# Nanobody variants against ribonuclease VapC

Target, ribonuclease VapC (Terrabacteria group): MTPLHEALRGIQSLALDSAPVIYFVEANPRYDAVVTEVFRQFVEGTIRGLTSVVTLTEVLVVPMRIGDSFLARAYRELLLNSTDFATVPVTSEIAIRAAELCARYGLRTPDALQIATALAHRCDAFLTNDARLKQVDAVRVLVLDDLAEEVSGD

Starting nanobody, numbered sequentially: QVQLQESGGGLVQAGGSLRLSCAASGNTSRIVEMGWYRQAPGKERELVASIFSRGGTDYADSVKGRFTISRDNAKNTVYLQMNSLKPEDTAVYYCAAADVISLLLKPGGPEAYNYWGQGTQVTVSS

Predicted complex (target, then binder):
Amino acid sequence: MTPLHEALRGIQSLALDSAPVIYFVEANPRYDAVVTEVFRQFVEGTIRGLTSVVTLTEVLVVPMRIGDSFLARAYRELLLNSTDFATVPVTSEIAIRAAELCARYGLRTPDALQIATALAHRCDAFLTNDARLKQVDAVRVLVLDDLAEEVSGD
Amino acid sequence: QVQLQESGGGLVQAGGSLRLSCAASGNTSRIVEMGWYRQAPGKERELVASIFSRGGTDYADSVKGRFTISRDNAKNTVYLQMNSLKPEDTAVYYCAAADVISLLLKPGGPEAYNYWGQGTQVTVSS
């Protein structure tokens, strides 16, 4: 386990896949302390946060399937109406880069689109909970399971 | 989900001191900023002081040097030490708190505060 503050040292921009967003909105007991601190740094302006529009699709599937309109609205508000956390489109350049990542690393298309988005926006790191994505050496990959929220500086 | 309870208000003579407390209870893990607003009769609610969970503070110009905000994270409590009180400080003082989501959606100003206390009266007599 790496203290979160060590993992984020020198990072000014961070791209998120779907899992950190889900854990934050739904307050996942295991990951909530880590993802809340990540979003706190977006609010305080120390790190610029973004995600692909693919995240919007991925997080809405379950709420729509089960008819949870309040949860669906919470996701839409966060991803579309935040001032310090951007949801960015998939461009043709991002799509081509994602195809290269799929071809090179055997990634699933949504994962490749997320990483290609991080690269196109020159993010310093990419935050996920999928340890298999650490194989991608084109960007610094941070895996939630490797991170701990440090309590000593409170 | 978060409840704010103020205490410490009352009547005091000009030049005196009061200490306000605001205890937060419920699901407080996501609270990033807490602070005090005040509202005098016929006036709009105004920021007095605020404090981030990591310690950054902000003060209205009218209270700088006289008021001090502090925080006890273990107790989820913020304090406002009010010294050199003036009749112009007479108001209802409200505790307010903002969670990380509210700050993402509505940064700055009282609109970012999604939890409010009931208010405590401070009256400064001449």
């Amino acid at each position: 386990m790496t203290p979160l503050h060590e993992a984020l040292r020198g990072i000014q921009s961070l791209a998120l896949d779907s899992a950190p967003v889900i854990y934050f909105v739904e307050a996942n007991p295991r990951y909530d302390a880590v993802v809340t601190e990540v979003f706190r740094q977006f609010v305080e302006g120390t790190i610029r946060g973004l995600t692909s529009v693919v995240t919007l699709t991925e997080v809405l599937v379950v709420p729509m399937r089960i008819g949870d309109s309040f949860l669906a609205r919470a996701y839409r508000e966060l991803l579309l109406n935040s001032t310090d956390f951007a949801t960015v489109p998939v461009t043709s350049e991002i799509a081509i880069r994602a195809a290269e990542l799929c071809a090179r690393y055997g990634l699933r298309t949504p994962d490749a689109l997320q990483i290609a988005t991080a690269l196109a926006h020159r993010c310093d790191a990419f935050l996920t909970n999928d340890a298999r994505l650490k194989q991608v050496d084109a960007v610094r990959v941070l895996v939630l399971d490797d991170l701990a929220e440090e309590v000593s500086g409170d | 989900q978060v409840q704010l309870q103020e205490s410490g208000g009352g009547l005091v003579q000009a030049g005196g001191s009061l200490r306000l407390s605001c205890a937060a209870s419920g699901n407080t893990s996501r609270i990033v900023e807490m602070g005090w607003y005040r509202q005098a009769p016929g006036k709009e609610r105004e920021l007095v002081a605020s404090i981030f969970s990591r310690g950054g503070t902000d003060y209205a110009d009218s209270v700088k040097g006289r008021f001090t905000i502090s925080r006890d994270n273990a107790k989820n409590t913020v304090y406002l030490q009010m010294n050199s009180l003036k009749p112009e400080d007479t108001a209802v003082y409200y505790c307010a708190a903002a969670d990380v989501i509210s700050l993402l959606l509505k940064p700055g100003g009282p609109e970012a505060y999604n939890y409010w206390g009931q208010g405590t009266q401070v009256t400064v007599s001449s």

All structures and binding outcomes here were computed, not measured.

## Variant 1

The swaps were p.Arg30Leu, p.Arg54Lys, p.Leu104Phe and p.Pro107Leu. In the binder, Arg30 (CDR1) had engaged target Phe24 and Asp32, and Arg54 (CDR2) target Glu37 and Glu149. In CDR3, Leu104 had rested against target Phe24, Phe39, Val43 and Asp84, and Pro107 against Thr83.

The combination was a large predicted loss for binding. No reliable pose emerged, and no single swap could be blamed.

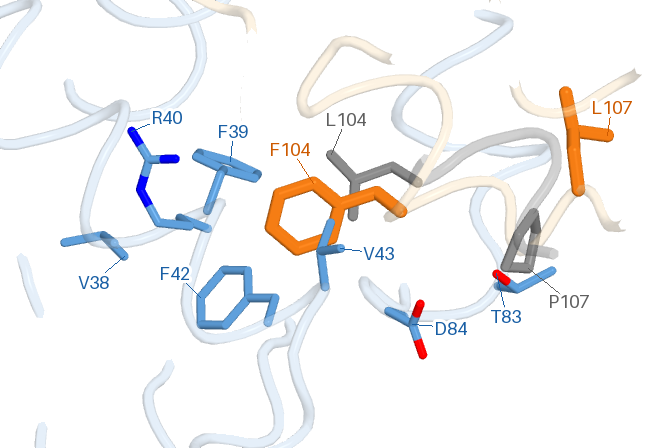
Binder p.Leu104Phe and p.Pro107Leu, overlaid on the earlier pose near target Phe39, Val43 and Thr83 (old side chains gray, new orange, target blue). Each close-up shows one of several predicted models, with close polar atoms joined by dashes; the discussion ignores those that don't recur across predictions.

## Variant 2

This variant combined p.Arg30Glu, p.Val100Met, p.Leu104Ile and p.Leu105Ile. Binder Val100 had touched target Phe24 and Phe39, and Leu105 target Glu77 and Asn81.

Modeling suggested that the binder lost much of its affinity. Its placement was uncertain; repulsion between the new glutamate and target Asp32 was one possible cause.

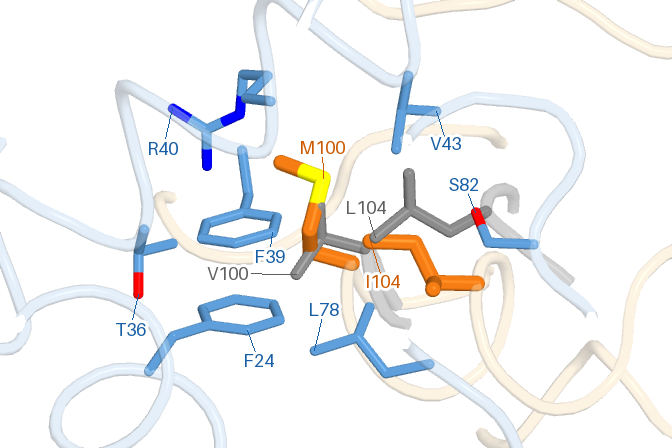
Binder p.Leu104Ile and p.Val100Met near target Phe24, Phe39 and Val43.

## Variant 3

The swaps were p.Ile31Asp, p.Val32Leu, p.Leu104Ile and p.Pro107Gly. Binder Ile31 had grazed target Arg40, while Val32 lay against it.

The variant was a drop, predicted to bind far worse. Without a dependable pose, the cause stayed open.

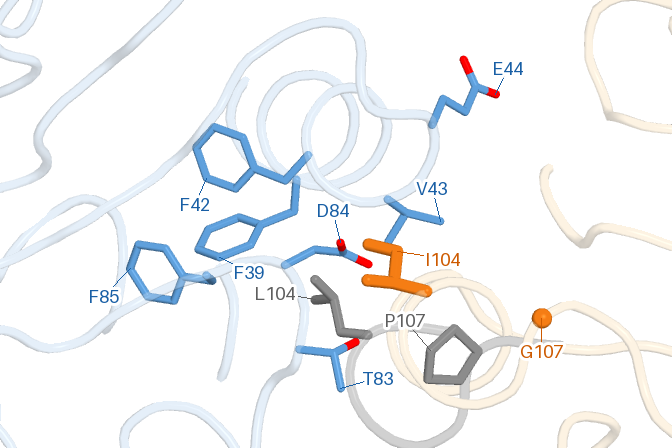
Binder p.Leu104Ile and p.Pro107Gly, overlaid on the earlier pose near target Phe39, Val43 and Thr83.

## Variant 4

Alone, p.Val32Asp put an acid in place of the binder valine touching target Arg40.

Predicted affinity was on a par with the incumbent, still the starting design. The aspartate formed a salt bridge with target Arg40 but also sat near Glu44, so attraction and repulsion may have cancelled.

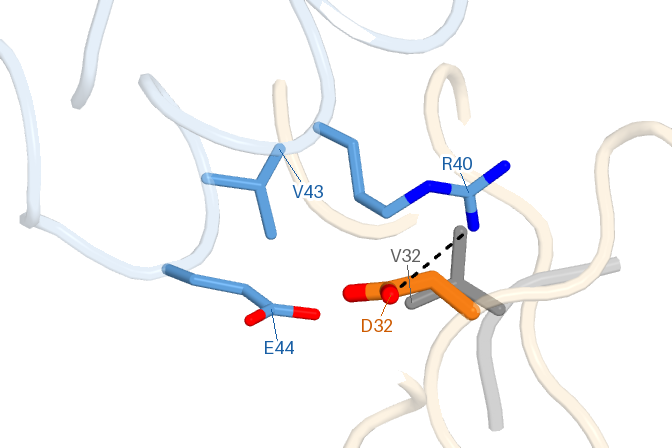
Binder p.Val32Asp near target Arg40 and Glu44.

## Variant 5

This variant carried p.Arg30Lys, p.Val32Leu, p.Ile101Leu and p.Pro107Val. Binder Ile101, in CDR3, had leaned on target Phe24, whose backbone accepted a hydrogen bond from Arg30.

The set was a heavy computed loss, with no trustworthy pose. Lysine kept the charge but may not have reproduced arginine's hydrogen bonding, though the other swaps confounded that reading.

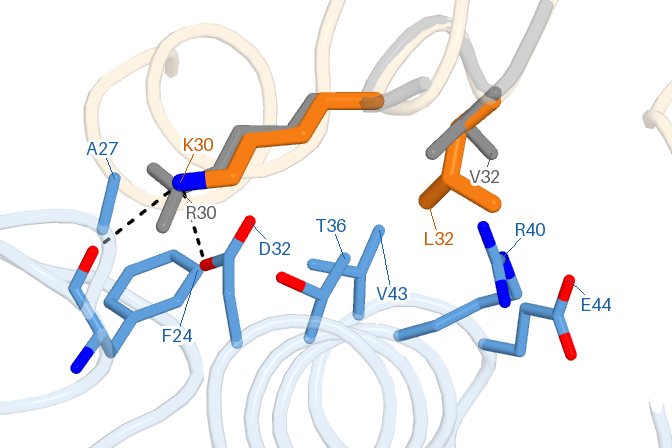
Binder p.Arg30Lys and p.Val32Leu near target Phe24, Asp32 and Arg40.

## Variant 6

The single swap p.Leu104Gly removed the binder side chain lying against target Phe24, Phe39 and Val43.

Modeling suggested a steep fall in affinity, and the binder found no convincing position. Leucine probably anchored CDR3 in this hydrophobic patch, whereas glycine offered nothing to bury and a looser backbone.

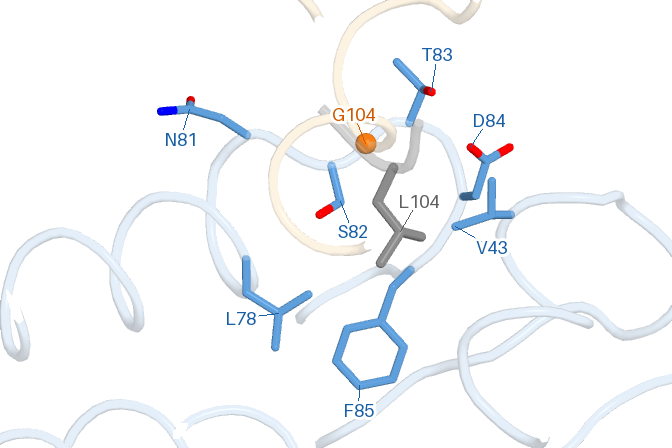
Binder p.Leu104Gly near target Val43, Leu78 and Thr83.

## Variant 7

Here p.Arg30Thr and p.Pro107Thr replaced the binder's partners for target Phe24 and Asp32, and for Thr83, respectively.

The variant was discarded, with far weaker predicted binding and an unresolved pose. Losing arginine's reach or proline's rigidity could each have mattered.

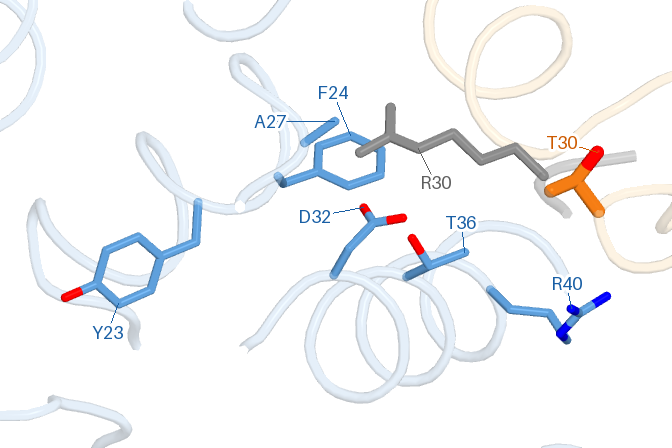
Binder p.Arg30Thr near target Phe24, Asp32 and Thr36.

## Variant 8

CDR2 received p.Ser53Thr and p.Arg54Gly. Binder Ser53 had hydrogen-bonded to target Arg40; Arg54 had formed salt bridges but also sat close to that same positive residue.

The pair gave a predicted gain in affinity and became the incumbent. Binder Thr53 kept the hydrogen bond, Gly54 made only faint contact, and the Gly56 backbone newly bonded to target Glu44. Relieved repulsion and a resettled loop may have outweighed the lost salt bridges.

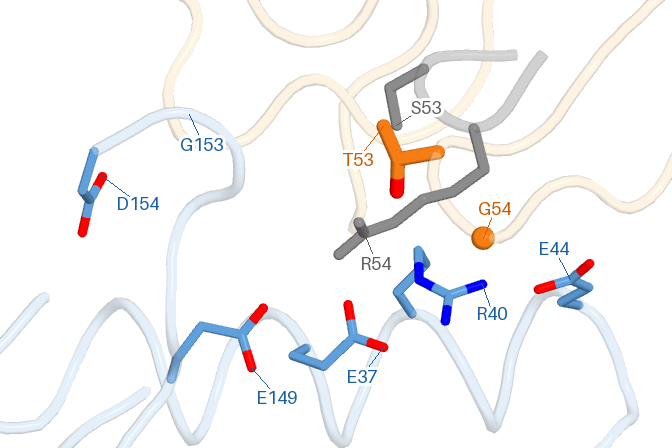
Binder p.Arg54Gly and p.Ser53Thr near target Glu37, Arg40 and Glu44.

## Variant 9

The swap p.Gly108Arg altered a CDR3 position with no steady target contact.

It was a computed gain for binding and joined the incumbent. The arginine formed a salt bridge with target Asp84 and hydrogen-bonded to the Val43 backbone. These polar links likely outweighed binder Pro107 leaving target Thr83. Binder Arg30 also gained a hydrogen bond to target Thr36.

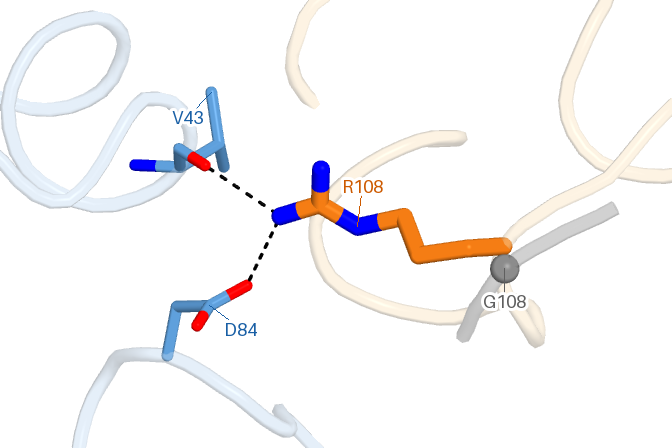
Binder p.Gly108Arg near target Val43 and Asp84.

## Variant 10

This variant paired p.Arg30Trp with p.Gly56Lys. Binder Arg30 had held target Phe24, Asp32 and Thr36, and Gly56 had bonded to Glu44.

Modeling suggested that affinity dropped sharply. Tryptophan lay against target Phe24 and Ala27 without arginine's polar bonds, while lysine added contact with Glu44. That made position 30 the likelier culprit.

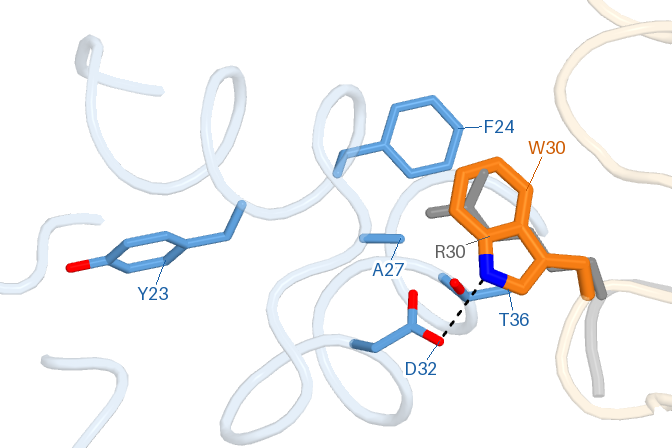
Binder p.Arg30Trp near target Phe24, Ala27 and Asp32.

## Variant 11

The swaps were p.Leu105Tyr and p.Arg108Lys. Binder Leu105 had touched target Glu77, and Arg108 target Val43 and Asp84.

The variant was set aside, predicted to bind much worse. Tyrosine hydrogen-bonded to the backbone of target Ala74 and Leu78, but lysine made no lasting contact. Charge alone apparently could not replace arginine, though the bulky tyrosine may also have cost something.

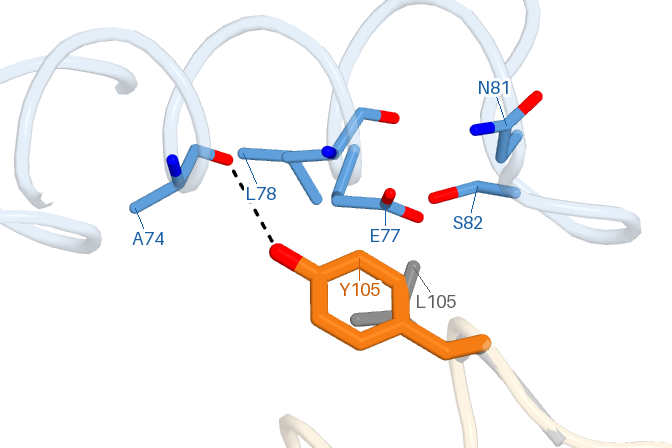
Binder p.Leu105Tyr near target Ala74, Glu77 and Leu78.

## Variant 12

On its own, p.Ile101Leu reshaped a binder side chain resting on target Phe24.

Predicted affinity fell below the incumbent's. Leucine only brushed target Phe24 and Leu78, suggesting a looser fit in this background.

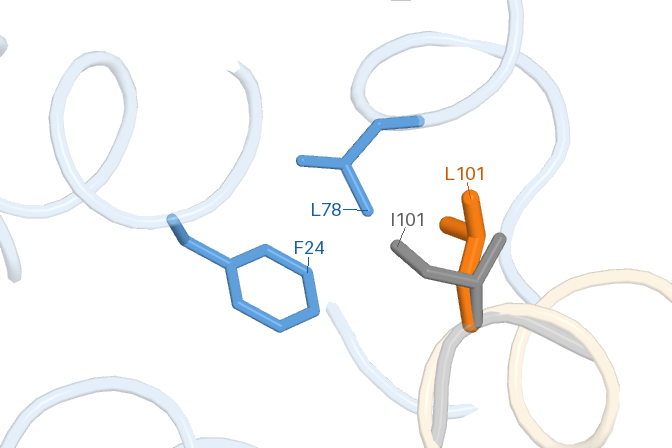
Binder p.Ile101Leu near target Phe24 and Leu78.

## Variant 13

Together, p.Leu104Phe and p.Arg108Asn changed the binder's hydrophobic anchor and its salt-bridge partner for target Asp84.

This was a major predicted loss, leaving no credible pose. The ring may have crowded the patch, and asparagine lacked arginine's length and charge.

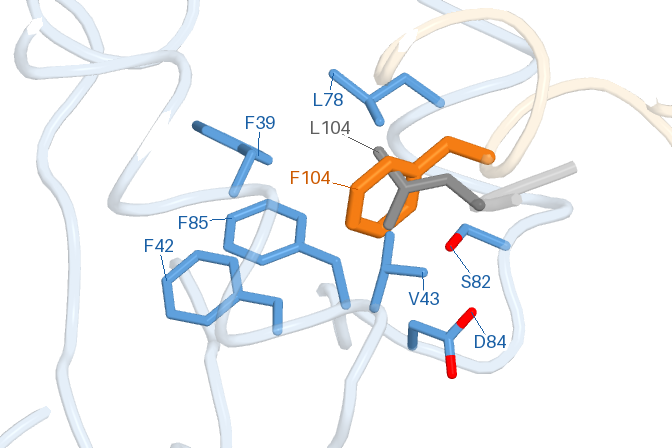
Binder p.Leu104Phe near target Phe39, Val43 and Leu78.

## Variant 14

This variant combined p.Val32Asp, p.Gly56Arg, p.Ile101Leu and p.Leu105Ile. The old binder residues had contacted target Arg40, Glu44, Phe24 and Glu77, respectively.

Modeling suggested that the binder gained affinity, and all four swaps entered the incumbent. Binder Asp32 paired with target Arg40, Arg56 bonded to the Glu44 backbone, Leu101 rested on Phe24, and Ile105 reached Leu78 as well as Glu77. The backbones of binder Ser29 and Ile31 also bonded to target Arg40.

Alone, p.Val32Asp had been predicted neutral and p.Ile101Leu harmful, so the gain presumably came from the other swaps or from context.

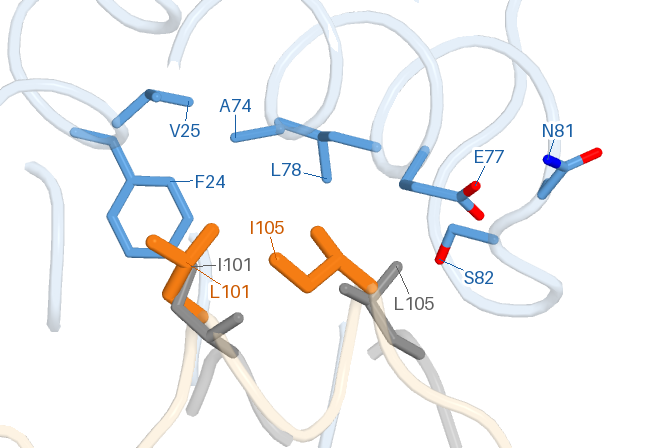
Binder p.Leu105Ile and p.Ile101Leu near target Phe24, Glu77 and Leu78.

## Variant 15

The swaps were p.Ser29Arg and p.Leu103Val. Binder Ser29 had bonded through its backbone to target Arg40, and Leu103 in CDR3 had covered Val43.

The variant was dropped for far poorer predicted binding. Both contacts survived and arginine added target Ala33, but binder Phe52, Thr53 and Arg56 lost contacts with target Glu44, suggesting that CDR2 had shifted.

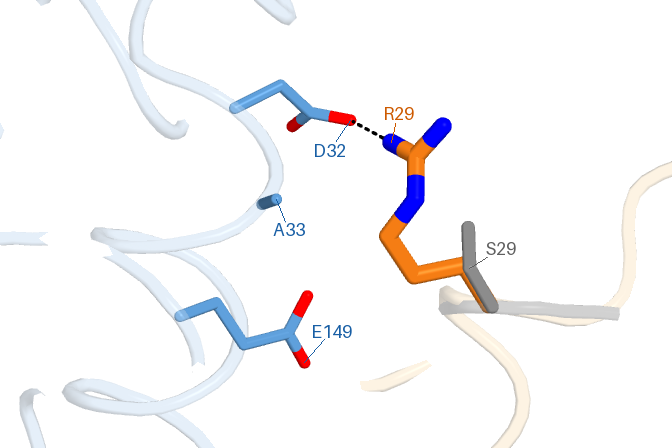
Binder p.Ser29Arg near target Asp32, Ala33 and Glu149.

## Variant 16

Here p.Arg30Leu came with p.Val100Ser. Binder Arg30 had held target Phe24, Asp32 and Thr36; Val100 had nestled among Phe24, Thr36, Phe39 and Arg40.

Predicted affinity fell far short of the incumbent's, with no settled pose. Both the missing polar bonds and a small hydroxyl in a largely hydrophobic site were plausible causes.

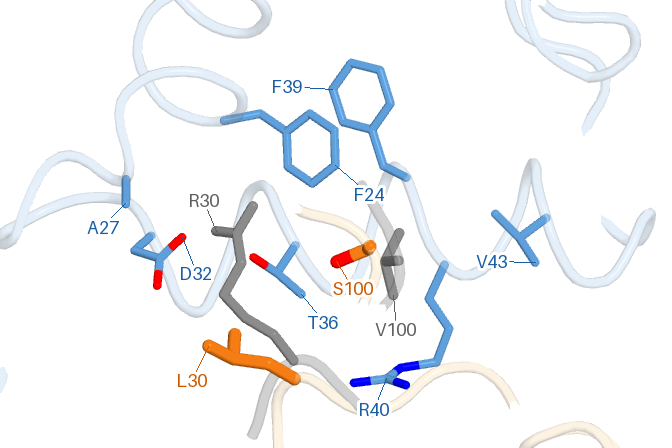
Binder p.Arg30Leu and p.Val100Ser, overlaid on the earlier pose near target Phe24, Asp32 and Phe39.

## Variant 17

By itself, p.Leu103Val shortened the binder side chain on target Val43.

It was a large computed loss. Valine still touched Val43, yet the same CDR2 contacts with target Glu44 vanished, so this swap was enough to account for variant 15. Leucine's extra reach may have kept the loops in register.

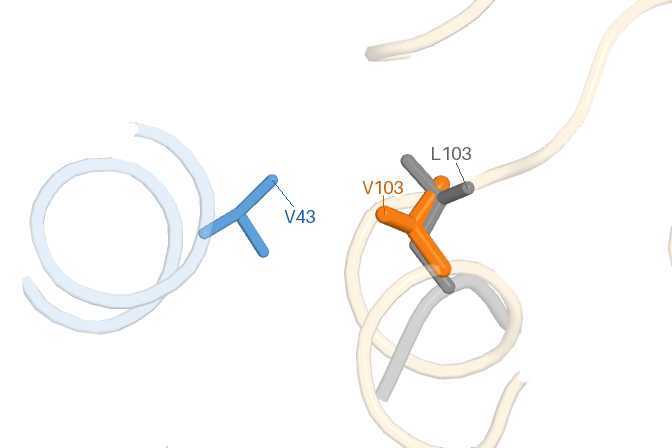
Binder p.Leu103Val near target Val43.

## Variant 18

The swap p.Leu101Arg introduced a charge where the binder touched target Phe24.

Modeling suggested that affinity was about unchanged, and the incumbent stayed. Arginine kept Phe24, added target Ala74 and formed a salt bridge with Glu77. Binder Arg30 lost its hydrogen bond to target Thr36 and Val100 its contact there, perhaps offsetting the gains.

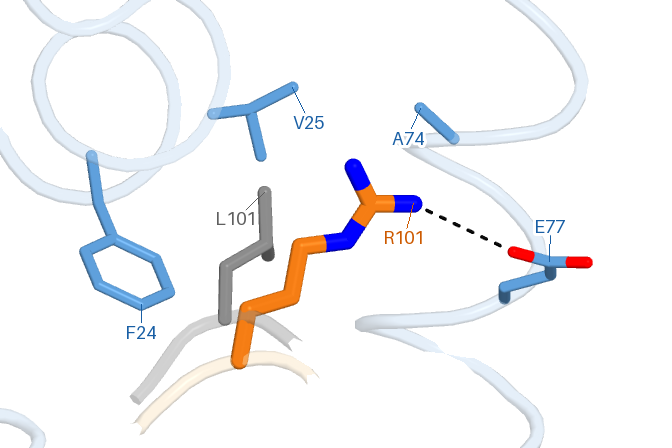
Binder p.Leu101Arg near target Phe24, Ala74 and Glu77.

## Final design and target preferences

Variant 14 was the best overall, with a confidently modelled interface and far better predicted binding than the start. It carried p.Val32Asp, p.Ser53Thr, p.Arg54Gly, p.Gly56Arg, p.Ile101Leu, p.Leu105Ile and p.Gly108Arg.

Final sequence: QVQLQESGGGLVQAGGSLRLSCAASGNTSRIDEMGWYRQAPGKERELVASIFTGGRTDYADSVKGRFTISRDNAKNTVYLQMNSLKPEDTAVYYCAAADVLSLLIKPRGPEAYNYWGQGTQVTVSS

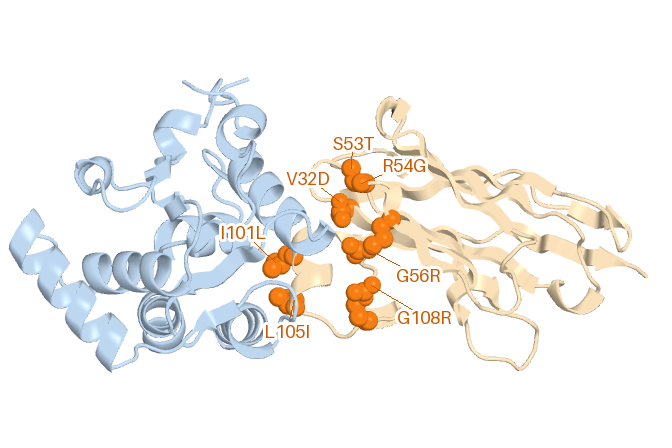
The final complex, with the target pale blue, the binder pale orange and changed side chains as orange spheres.

The predictions favored aliphatic CDR3 side chains over target Phe24, Phe39, Val43 and Leu78. Leucine at binder 103 and 104 had the clearest support, alongside Val100 and Ile105. Position 101 was more tolerant, accepting arginine near target Glu77.

Around that core, they favored binder Arg30 against target Phe24, Asp32 and Thr36, although it was never swapped alone. Binder Asp32 facing target Arg40, and a CDR2 with Thr53, Gly54 and Arg56 bonding to target Glu44, succeeded within combinations. Binder Arg108 helped when introduced, but its contacts were not evident in the final model.

The predictions argued against shrinking binder Leu103 or Leu104, and, less directly, against replacing Arg30 or Arg108, even with lysine.